The target is a bacterial ribonuclease HI family protein.

Target sequence: MRKLYLYTDGASLGNPGPAGIGIILKDEEGKVLKQLGEPIGVATNNEAEYQALLRGLEEAIRCGVEHLVWYTDSELLARQWQGKYTVRSPNLRVLFQKARQLASRIPRMEVYHQAREHNHAADRLARKAARRVQSAP

Starting nanobody, numbered sequentially along the chain: EVQLVESGGGVVQPGGSLRLSCVASRIIVSLSSMAWYRQTPGNQRDWLATIKSSGRLFYADSVKGRFTVSRDNAKNTVYLQMNSLRPEDTALYYCRDDYRDYWGQGTLVTVSS

Predicted structure:
């Protein structure tokens, strides 16, 4: 059974503001299978966090994941994923539903909320990508 | 608080069948990722089968073709139909809501001659 670890972060330089996402996907041995940062235009912090999750799920599926362990420094996303918080925002609900549709393709999936200092690499990729949006002509 | 209550375990001869039930309260099973696991003494819990909100089904290789997961949304219940049981299927069987990380108490299945 292919077990992968996904680290996601979204960053917005305003709320809303110039935004980016960062994802890192690793196998059980710690080998990085994917590492990317992408600008996403203007978004809120929570929208960026969800976009990072969507992109991370797509990459995990492409890598043939069967058991996904997802780490995020967003308590809101983790709690919403676990059904402990309601997704009230219409924009976030659309993103949440898309994420659940992608997750339906994965036999096992779980989320852990990690402190930001343990998600540094994904955070750096997201912030760098957000700055590219801010600097665009 | 969420409760998952398994039932239907018992003693059965090799080749026999059992149907396990998992009745849920305070969650809606059709909106989550519901799974069955089993555990033998001294070992970690093994994943067996998952039913997704979409109705998509997944099985571990060790049980594929012998076990079937299903649900009854009106009763808020998830089932595990176990056929062609073997002595190595002897274990404590758990229902889990994988997204919310809630476990039931387990129901014991013993396969012996």
């Amino acid at each position: 059974m292919r077990k992968l670890y996904l680290y996601t972060d979204g960053a917005s330089l305003g709320n809303p503001g110039p935004a980016g996402i960062g994802i890192i996907l690793k196998d059980e041995e710690g080998k990085v299978l994917k590492q990317l940062g992408e600008p996403i235009g203007v978004a809120t912090n929570n929208e960026a966090e969800y976009q990072a999750l969507l992109r991370g799920l797509e990459e995990a599926i492409r890598c043939g994941v069967e058991h996904l362990v997802w780490y995020t420094d967003s308590e809101l996303l983790a709690r919403q994923w676990q059904g402990k918080y309601t997704v009230r925002s219409p924009n976030l609900r659309v993103l949440f539903q898309k994420a659940r549709q992608l997750a339906s393709r994965i036999p096992r999936m779980e989320v852990y909320h990690q402190a930001r200092e343990h998600n540094h690499a994904a955070d750096r990729l997201a912030r760098k990508a957000a700055r590219r949006v801010q600097s665009a002509p | 608080e969420v409760q998952l209550v398994e039932s239907g375990g018992g003693v059965v001869q090799p080749g026999g069948s059992l149907r396990l039930s998992c009745v849920a309260s305070r969650i809606i099973v059709s909106l989550s990722s519901m799974a069955w696991y089993r555990q033998t003494p001294g070992n970690q819990r093994d994943w067996l089968a998952t039913i997704k909100s979409s109705g998509r089904l997944f099985y571990a290789d060790s049980v594929k073709g012998r076990f079937t997961v299903s649900r009854d949304n009106a009763k808020n219940t998830v089932y595990l139909q176990m056929n062609s049981l073997r002595p190595e299927d002897t274990a404590l069987y758990y229902c889990r809501d994988d997204y919310r990380d809630y476990w039931g108490q387990g129901t014991l299945v013993t396969v012996s001659s």

All structures and binding effects described here are inferred by computation rather than measured.

Step 1 makes three edits to the binder: F58W, D98L and Y99Q. F58 in CDR2 rests against target R105, I106 and P107. In CDR3, D98 only grazes target P107 and M109, while Y99 lies against target W81 and R100. Predicted binding is far weaker than for the starting design. No reliable pose emerges, so the new contacts are unknown. Losing the ring at 99 may contribute, but the three effects cannot be separated.

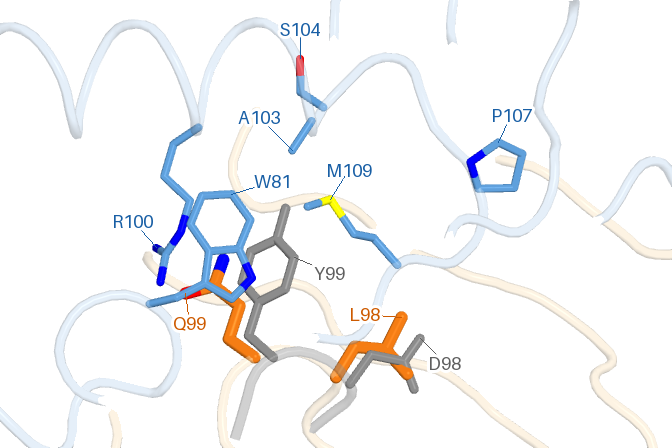
Y99Q and D98L overlaid on the earlier pose near target W81, R100, P107 and M109, with old side chains gray, new ones orange and target residues blue. Only one of the repeated predictions is pictured each time, with dashes for its possible hydrogen bonds; only those that persist from model to model count as bonds in the text.

Step 2 tries Y102F on the starting design, removing the hydroxyl from a CDR3 tyrosine that brushes target K84. Predicted affinity is higher, and this becomes the best design so far, so F102 is carried forward. The phenylalanine has no persistent contact with the target, which leaves the gain unexplained by the interface.

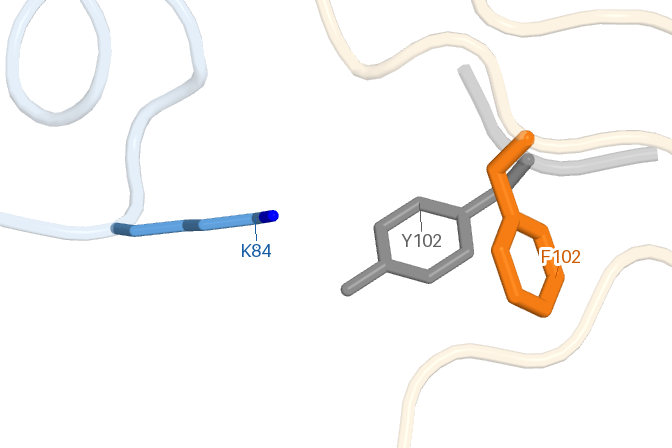
Y102F beside target K84.

Step 3 tests F58I, replacing the CDR2 ring that covers target R105, I106 and P107. By the model, the variant is much less likely to bind than the best design so far. It cannot be placed on the target with confidence. Isoleucine is still hydrophobic, so the likely problem is shape: a shorter, branched side chain cannot offer a flat face to this stretch of target.

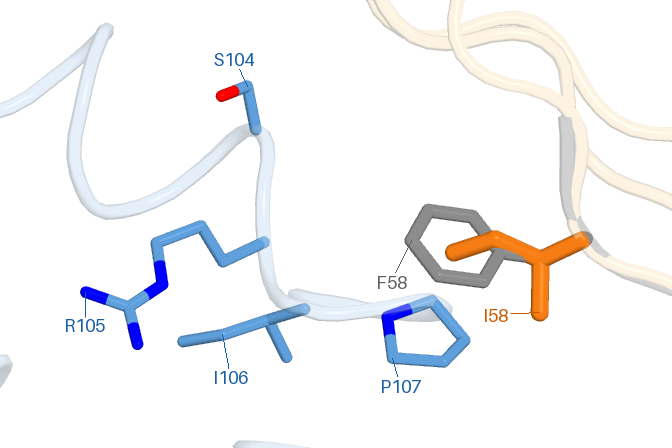
F58I superimposed on the earlier pose, with target S104, R105, I106 and P107.

Step 4 introduces K52F in CDR2. The lysine hydrogen-bonds to the backbone of target A103 and I106 and leans on S104. Predicted affinity falls sharply, and no dependable pose is found. Backbone carbonyls at the end of a helix, as here, are good partners for a positively charged amine. Phenylalanine cannot donate those hydrogen bonds, which probably accounts for the loss.

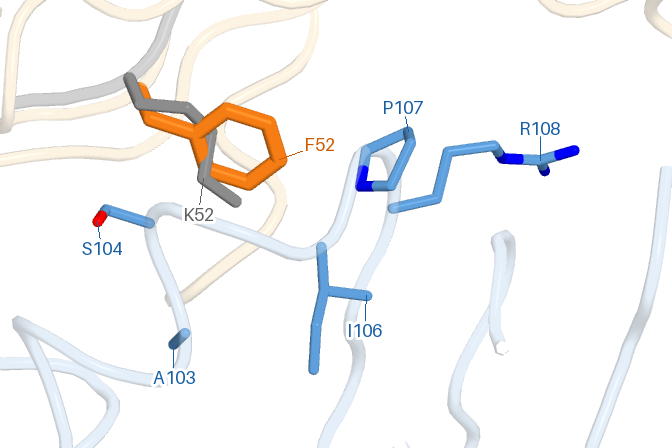
K52F overlaid on the earlier pose near target A103, S104 and I106.

Step 5 makes R96H in CDR3, where the arginine sits close to another positive charge, target R108. Predicted binding is much weaker. H96 makes no lasting contact with the target, and binder Y99 loses its packing against target W81. Any relief from charge repulsion seems to be outweighed, perhaps because the arginine helps hold CDR3 in position.

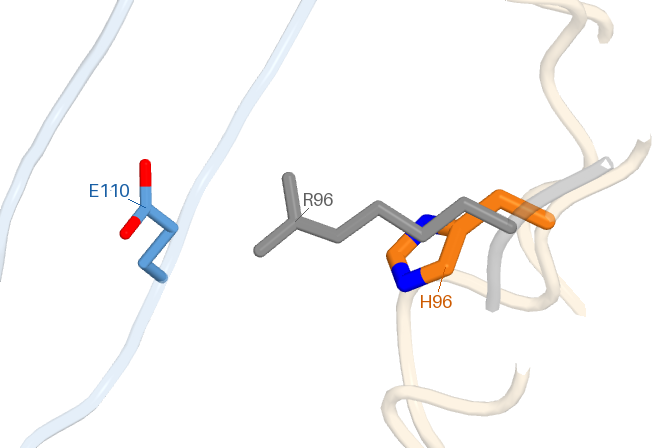
R96H with target E110.

Step 6 combines L57T in CDR2 with Y99D and R100Y in CDR3. L57 has no regular target partner, and Y99 packs against target W81 and R100. Binder R100 lies along target Q82 and hydrogen-bonds to the backbone of G83. This variant is far less likely to bind, by the model, and its pose is uncertain. Changing two neighboring contact residues may unsettle CDR3, though no single edit can be blamed.

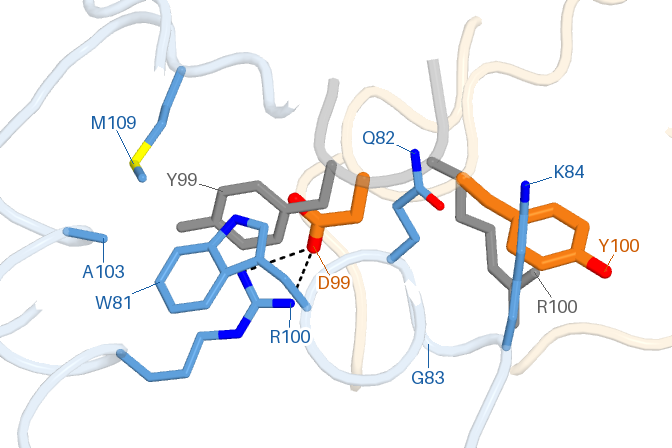
Y99D and R100Y among target W81, Q82, G83 and R100.

Step 7 returns to the binder arginine near target R108 with R96Y. Predicted affinity is far lower than for the best design so far, and there is no trustworthy pose. Both histidine and tyrosine have now fared poorly here, suggesting that arginine's reach or charge is useful. Target E110 is nearby and could offer it an opposite charge.

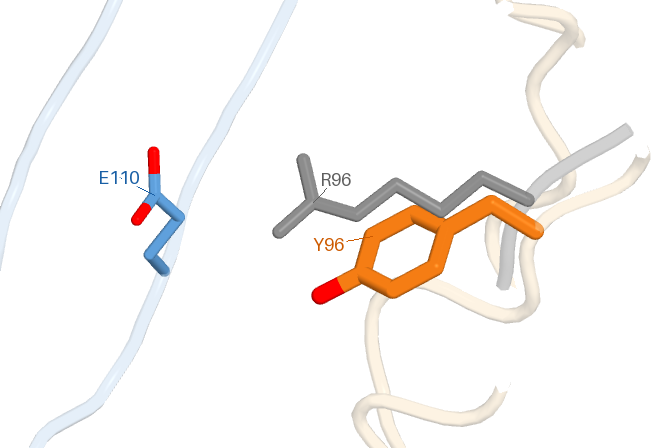
R96Y and target E110.

Step 8 brings together R56N, F58V and R100Y. R56 in CDR2 is near the similarly charged target R105, F58 covers target R105 through P107, and binder R100 contacts target Q82 and G83. Predicted binding weakens greatly, with no well-defined pose. Valine is branched and even smaller than the isoleucine of step 3, so F58V is a plausible cause, but the other edits may share in the loss.

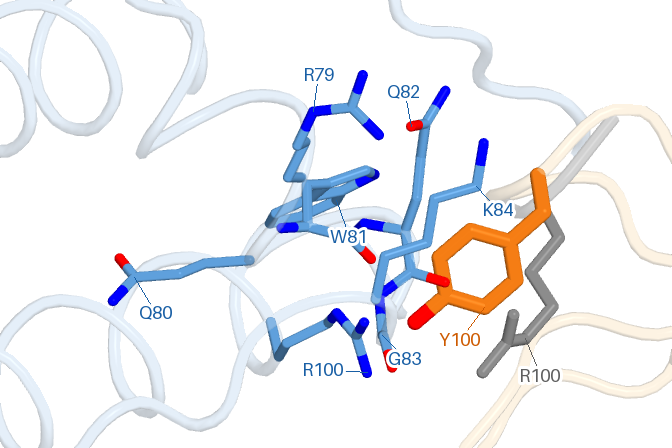
R100Y placed on the earlier pose, with target W81, Q82, G83 and K84.

Step 9 makes S54Q, F58T and Y99W. S54 in CDR2 lightly touches target S104, while the rings at 58 and 99 meet the target's R105–P107 stretch and its W81 and R100, respectively. The model rates this design much less likely to bind and settles on no clear pose. Another small, branched residue at 58 may be responsible, so this says little about whether tryptophan alone would fit at 99.

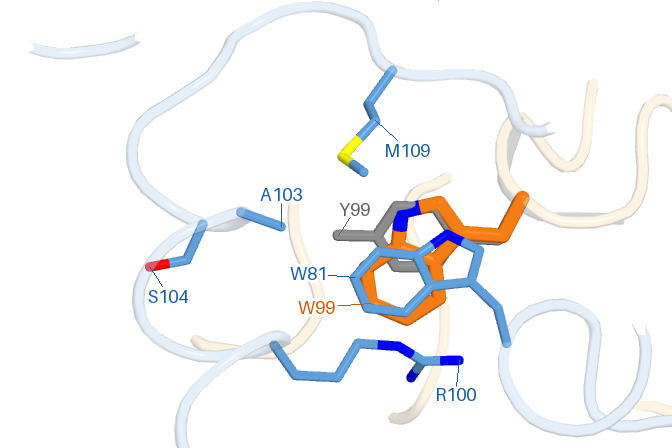
Y99W superimposed on the earlier pose near target W81, R100 and M109.

Step 10 tests R100H, changing the CDR3 arginine that lies on target Q82 and bonds to the backbone of G83. Predicted affinity is about the same, and the edit is not kept. H100 hydrogen-bonds to the backbone of Q82 and rests against Q82 and K84. Binder Y99 also gains a backbone hydrogen bond to target Q82 and packing against M109. One set of contacts appears to substitute for another, so arginine itself seems dispensable here.

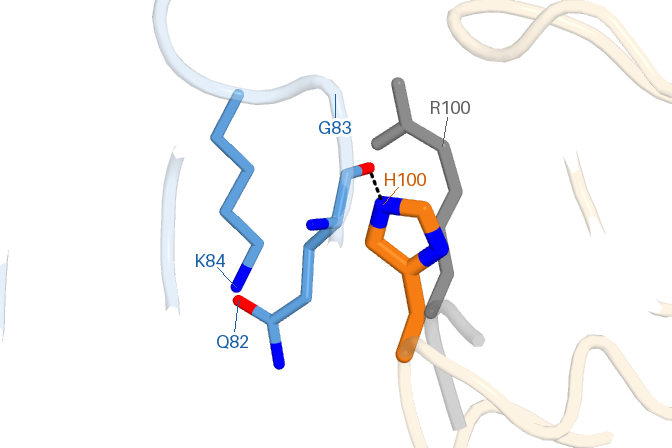
R100H beside target Q82, G83 and K84.

Step 11 combines S54L, R56Q and Y99D. Beforehand, S54 grazes target S104, R56 is close to target R105, and Y99 lies against target W81 and R100. Predicted binding is weaker. L54 now meets target Q101 and S104, Q56 both hydrogen-bonds to and packs against S104, and D99 forms a salt bridge with target R100. These attractive-looking contacts may not repay the loss of the aromatic ring against W81, although the edits are not tested separately in this step.

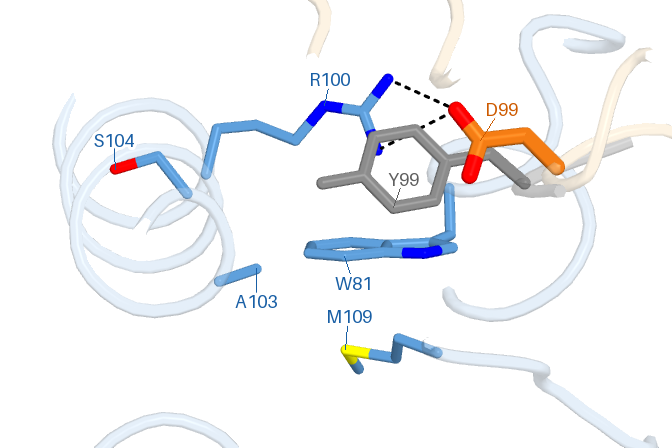
Y99D with target W81, R100 and M109.

Step 12 tries S54L alone, at the serine that just reaches target S104. Predicted affinity is essentially unchanged, and serine stays. L54 holds no consistent contact, so its packing in step 11 apparently depends on the accompanying edits. The loss in that step therefore points toward R56Q, Y99D or the combination.

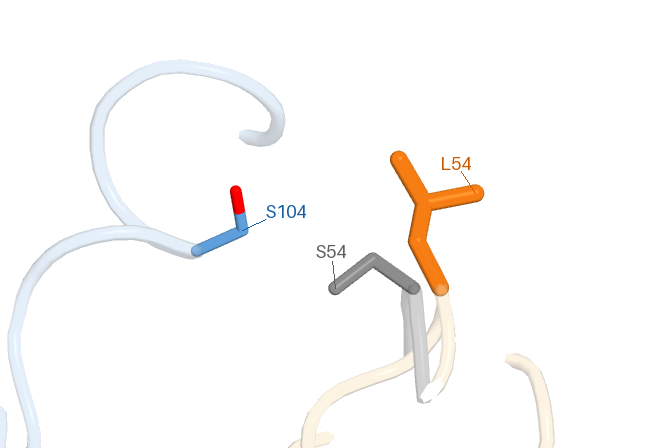
S54L near target S104.

Step 13 makes D98E, lengthening a CDR3 side chain that skims target P107, R108 and M109. By the model, the design is far less likely to bind. E98 retains only a slight touch on M109. The charge is the same, and such faint contacts do not explain so large a loss. The shorter aspartate may matter for the loop's shape or fit.

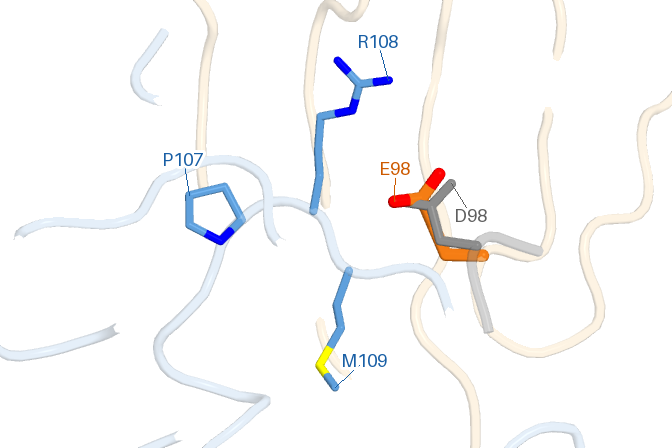
D98E alongside target P107, R108 and M109.

Step 14 tests Y99S, taking away the ring that lies against target W81 and R100. Predicted binding is far weaker, and no convincing pose is obtained. This isolated edit supports the idea that position 99 needs a sizeable packing surface. Serine keeps a hydroxyl but cannot cover the tryptophan and arginine, a limitation probably shared by the glutamine and aspartate tried earlier.

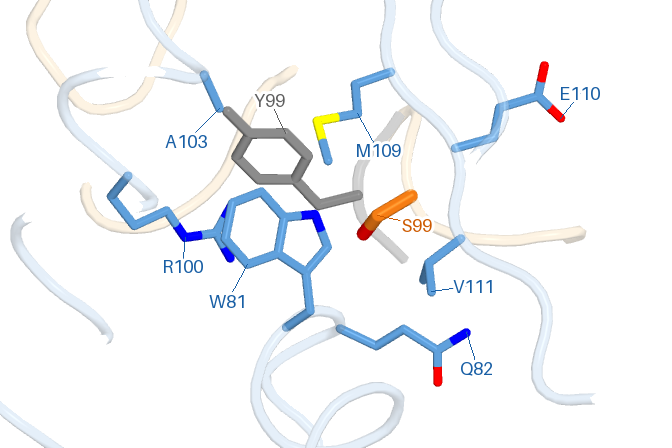
Y99S overlaid on the earlier pose, with target W81, Q82, R100 and M109.

Step 15 combines L31F, S54Y and F58W. L31 in CDR1 hydrogen-bonds through its backbone to target R100, S54 grazes target S104, and F58 covers target R105, I106 and P107. Predicted affinity is much higher, and all three edits enter the best design so far. F31 keeps the backbone bond, and Y54 reaches the target helix at R100 and Q101. W58 preserves the old packing and adds a hydrogen bond to the backbone of target S104, which its ring NH is equipped to donate. Broader aromatic contact and this extra bond are likely reasons, but no edit can be credited alone. The result also suggests that the loss in step 1 came from D98L or Y99Q rather than from F58W.

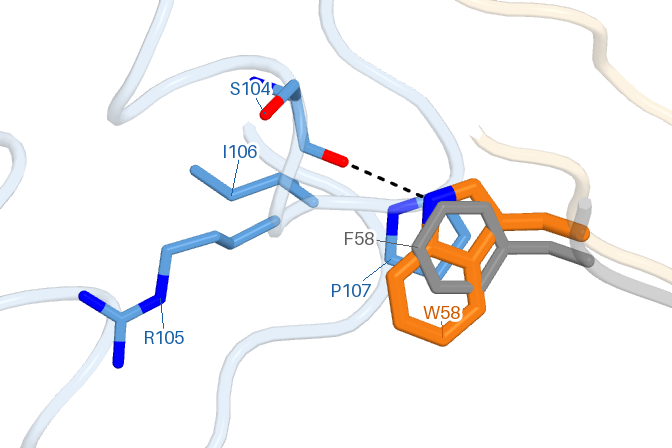
F58W with target S104, R105, I106 and P107.

The best design overall carries L31F, S54Y, F58W and Y102F. Its interface is modelled with confidence, and its predicted binding is far stronger than that of the starting nanobody.

Final sequence: EVQLVESGGGVVQPGGSLRLSCVASRIIVSFSSMAWYRQTPGNQRDWLATIKSYGRLWYADSVKGRFTVSRDNAKNTVYLQMNSLRPEDTALYYCRDDYRDFWGQGTLVTVSS

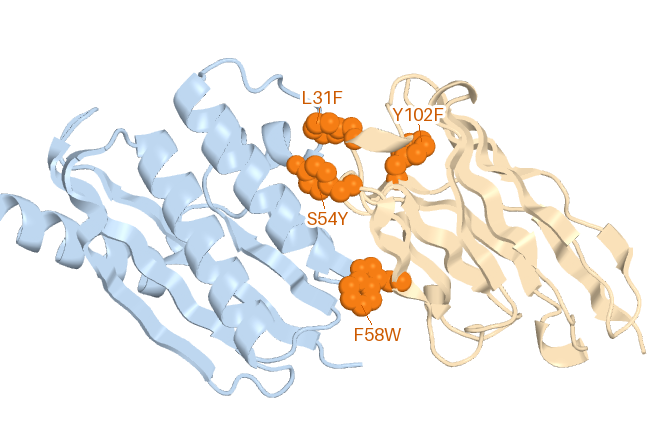
The final complex, with the target pale blue, the binder pale orange and side chains that differ from the start as orange spheres.

For this target, the predictions favor aromatic packing combined with hydrogen bonds to exposed backbone. In CDR2, position 58 suits a broad ring over target R105–P107, and K52 supplies a donor for the backbone of target A103 and I106. T50 bonds to the backbone of target P107. Tyrosine at 54, against target R100 and Q101, is favored together with F31 and W58. The framework also takes part in the final model, with W47 against target M1, P107 and R108, and Y37 hydrogen-bonding to R108. These two residues and T50 were never varied.

In CDR3, the predictions favor Y99 against target W81, R100 and M109, and a hydrogen-bonding residue at 100, arginine or histidine, beside target Q82. They favor keeping the short D98, as well as R96, which forms a salt bridge with target E110 in the final model despite lying near R108. F102 is preferred to tyrosine without an evident contact. They argue against small branched residues at 58, small polar ones at 99, phenylalanine at 52, glutamate at 98, and replacing R96 merely because a like charge is close by.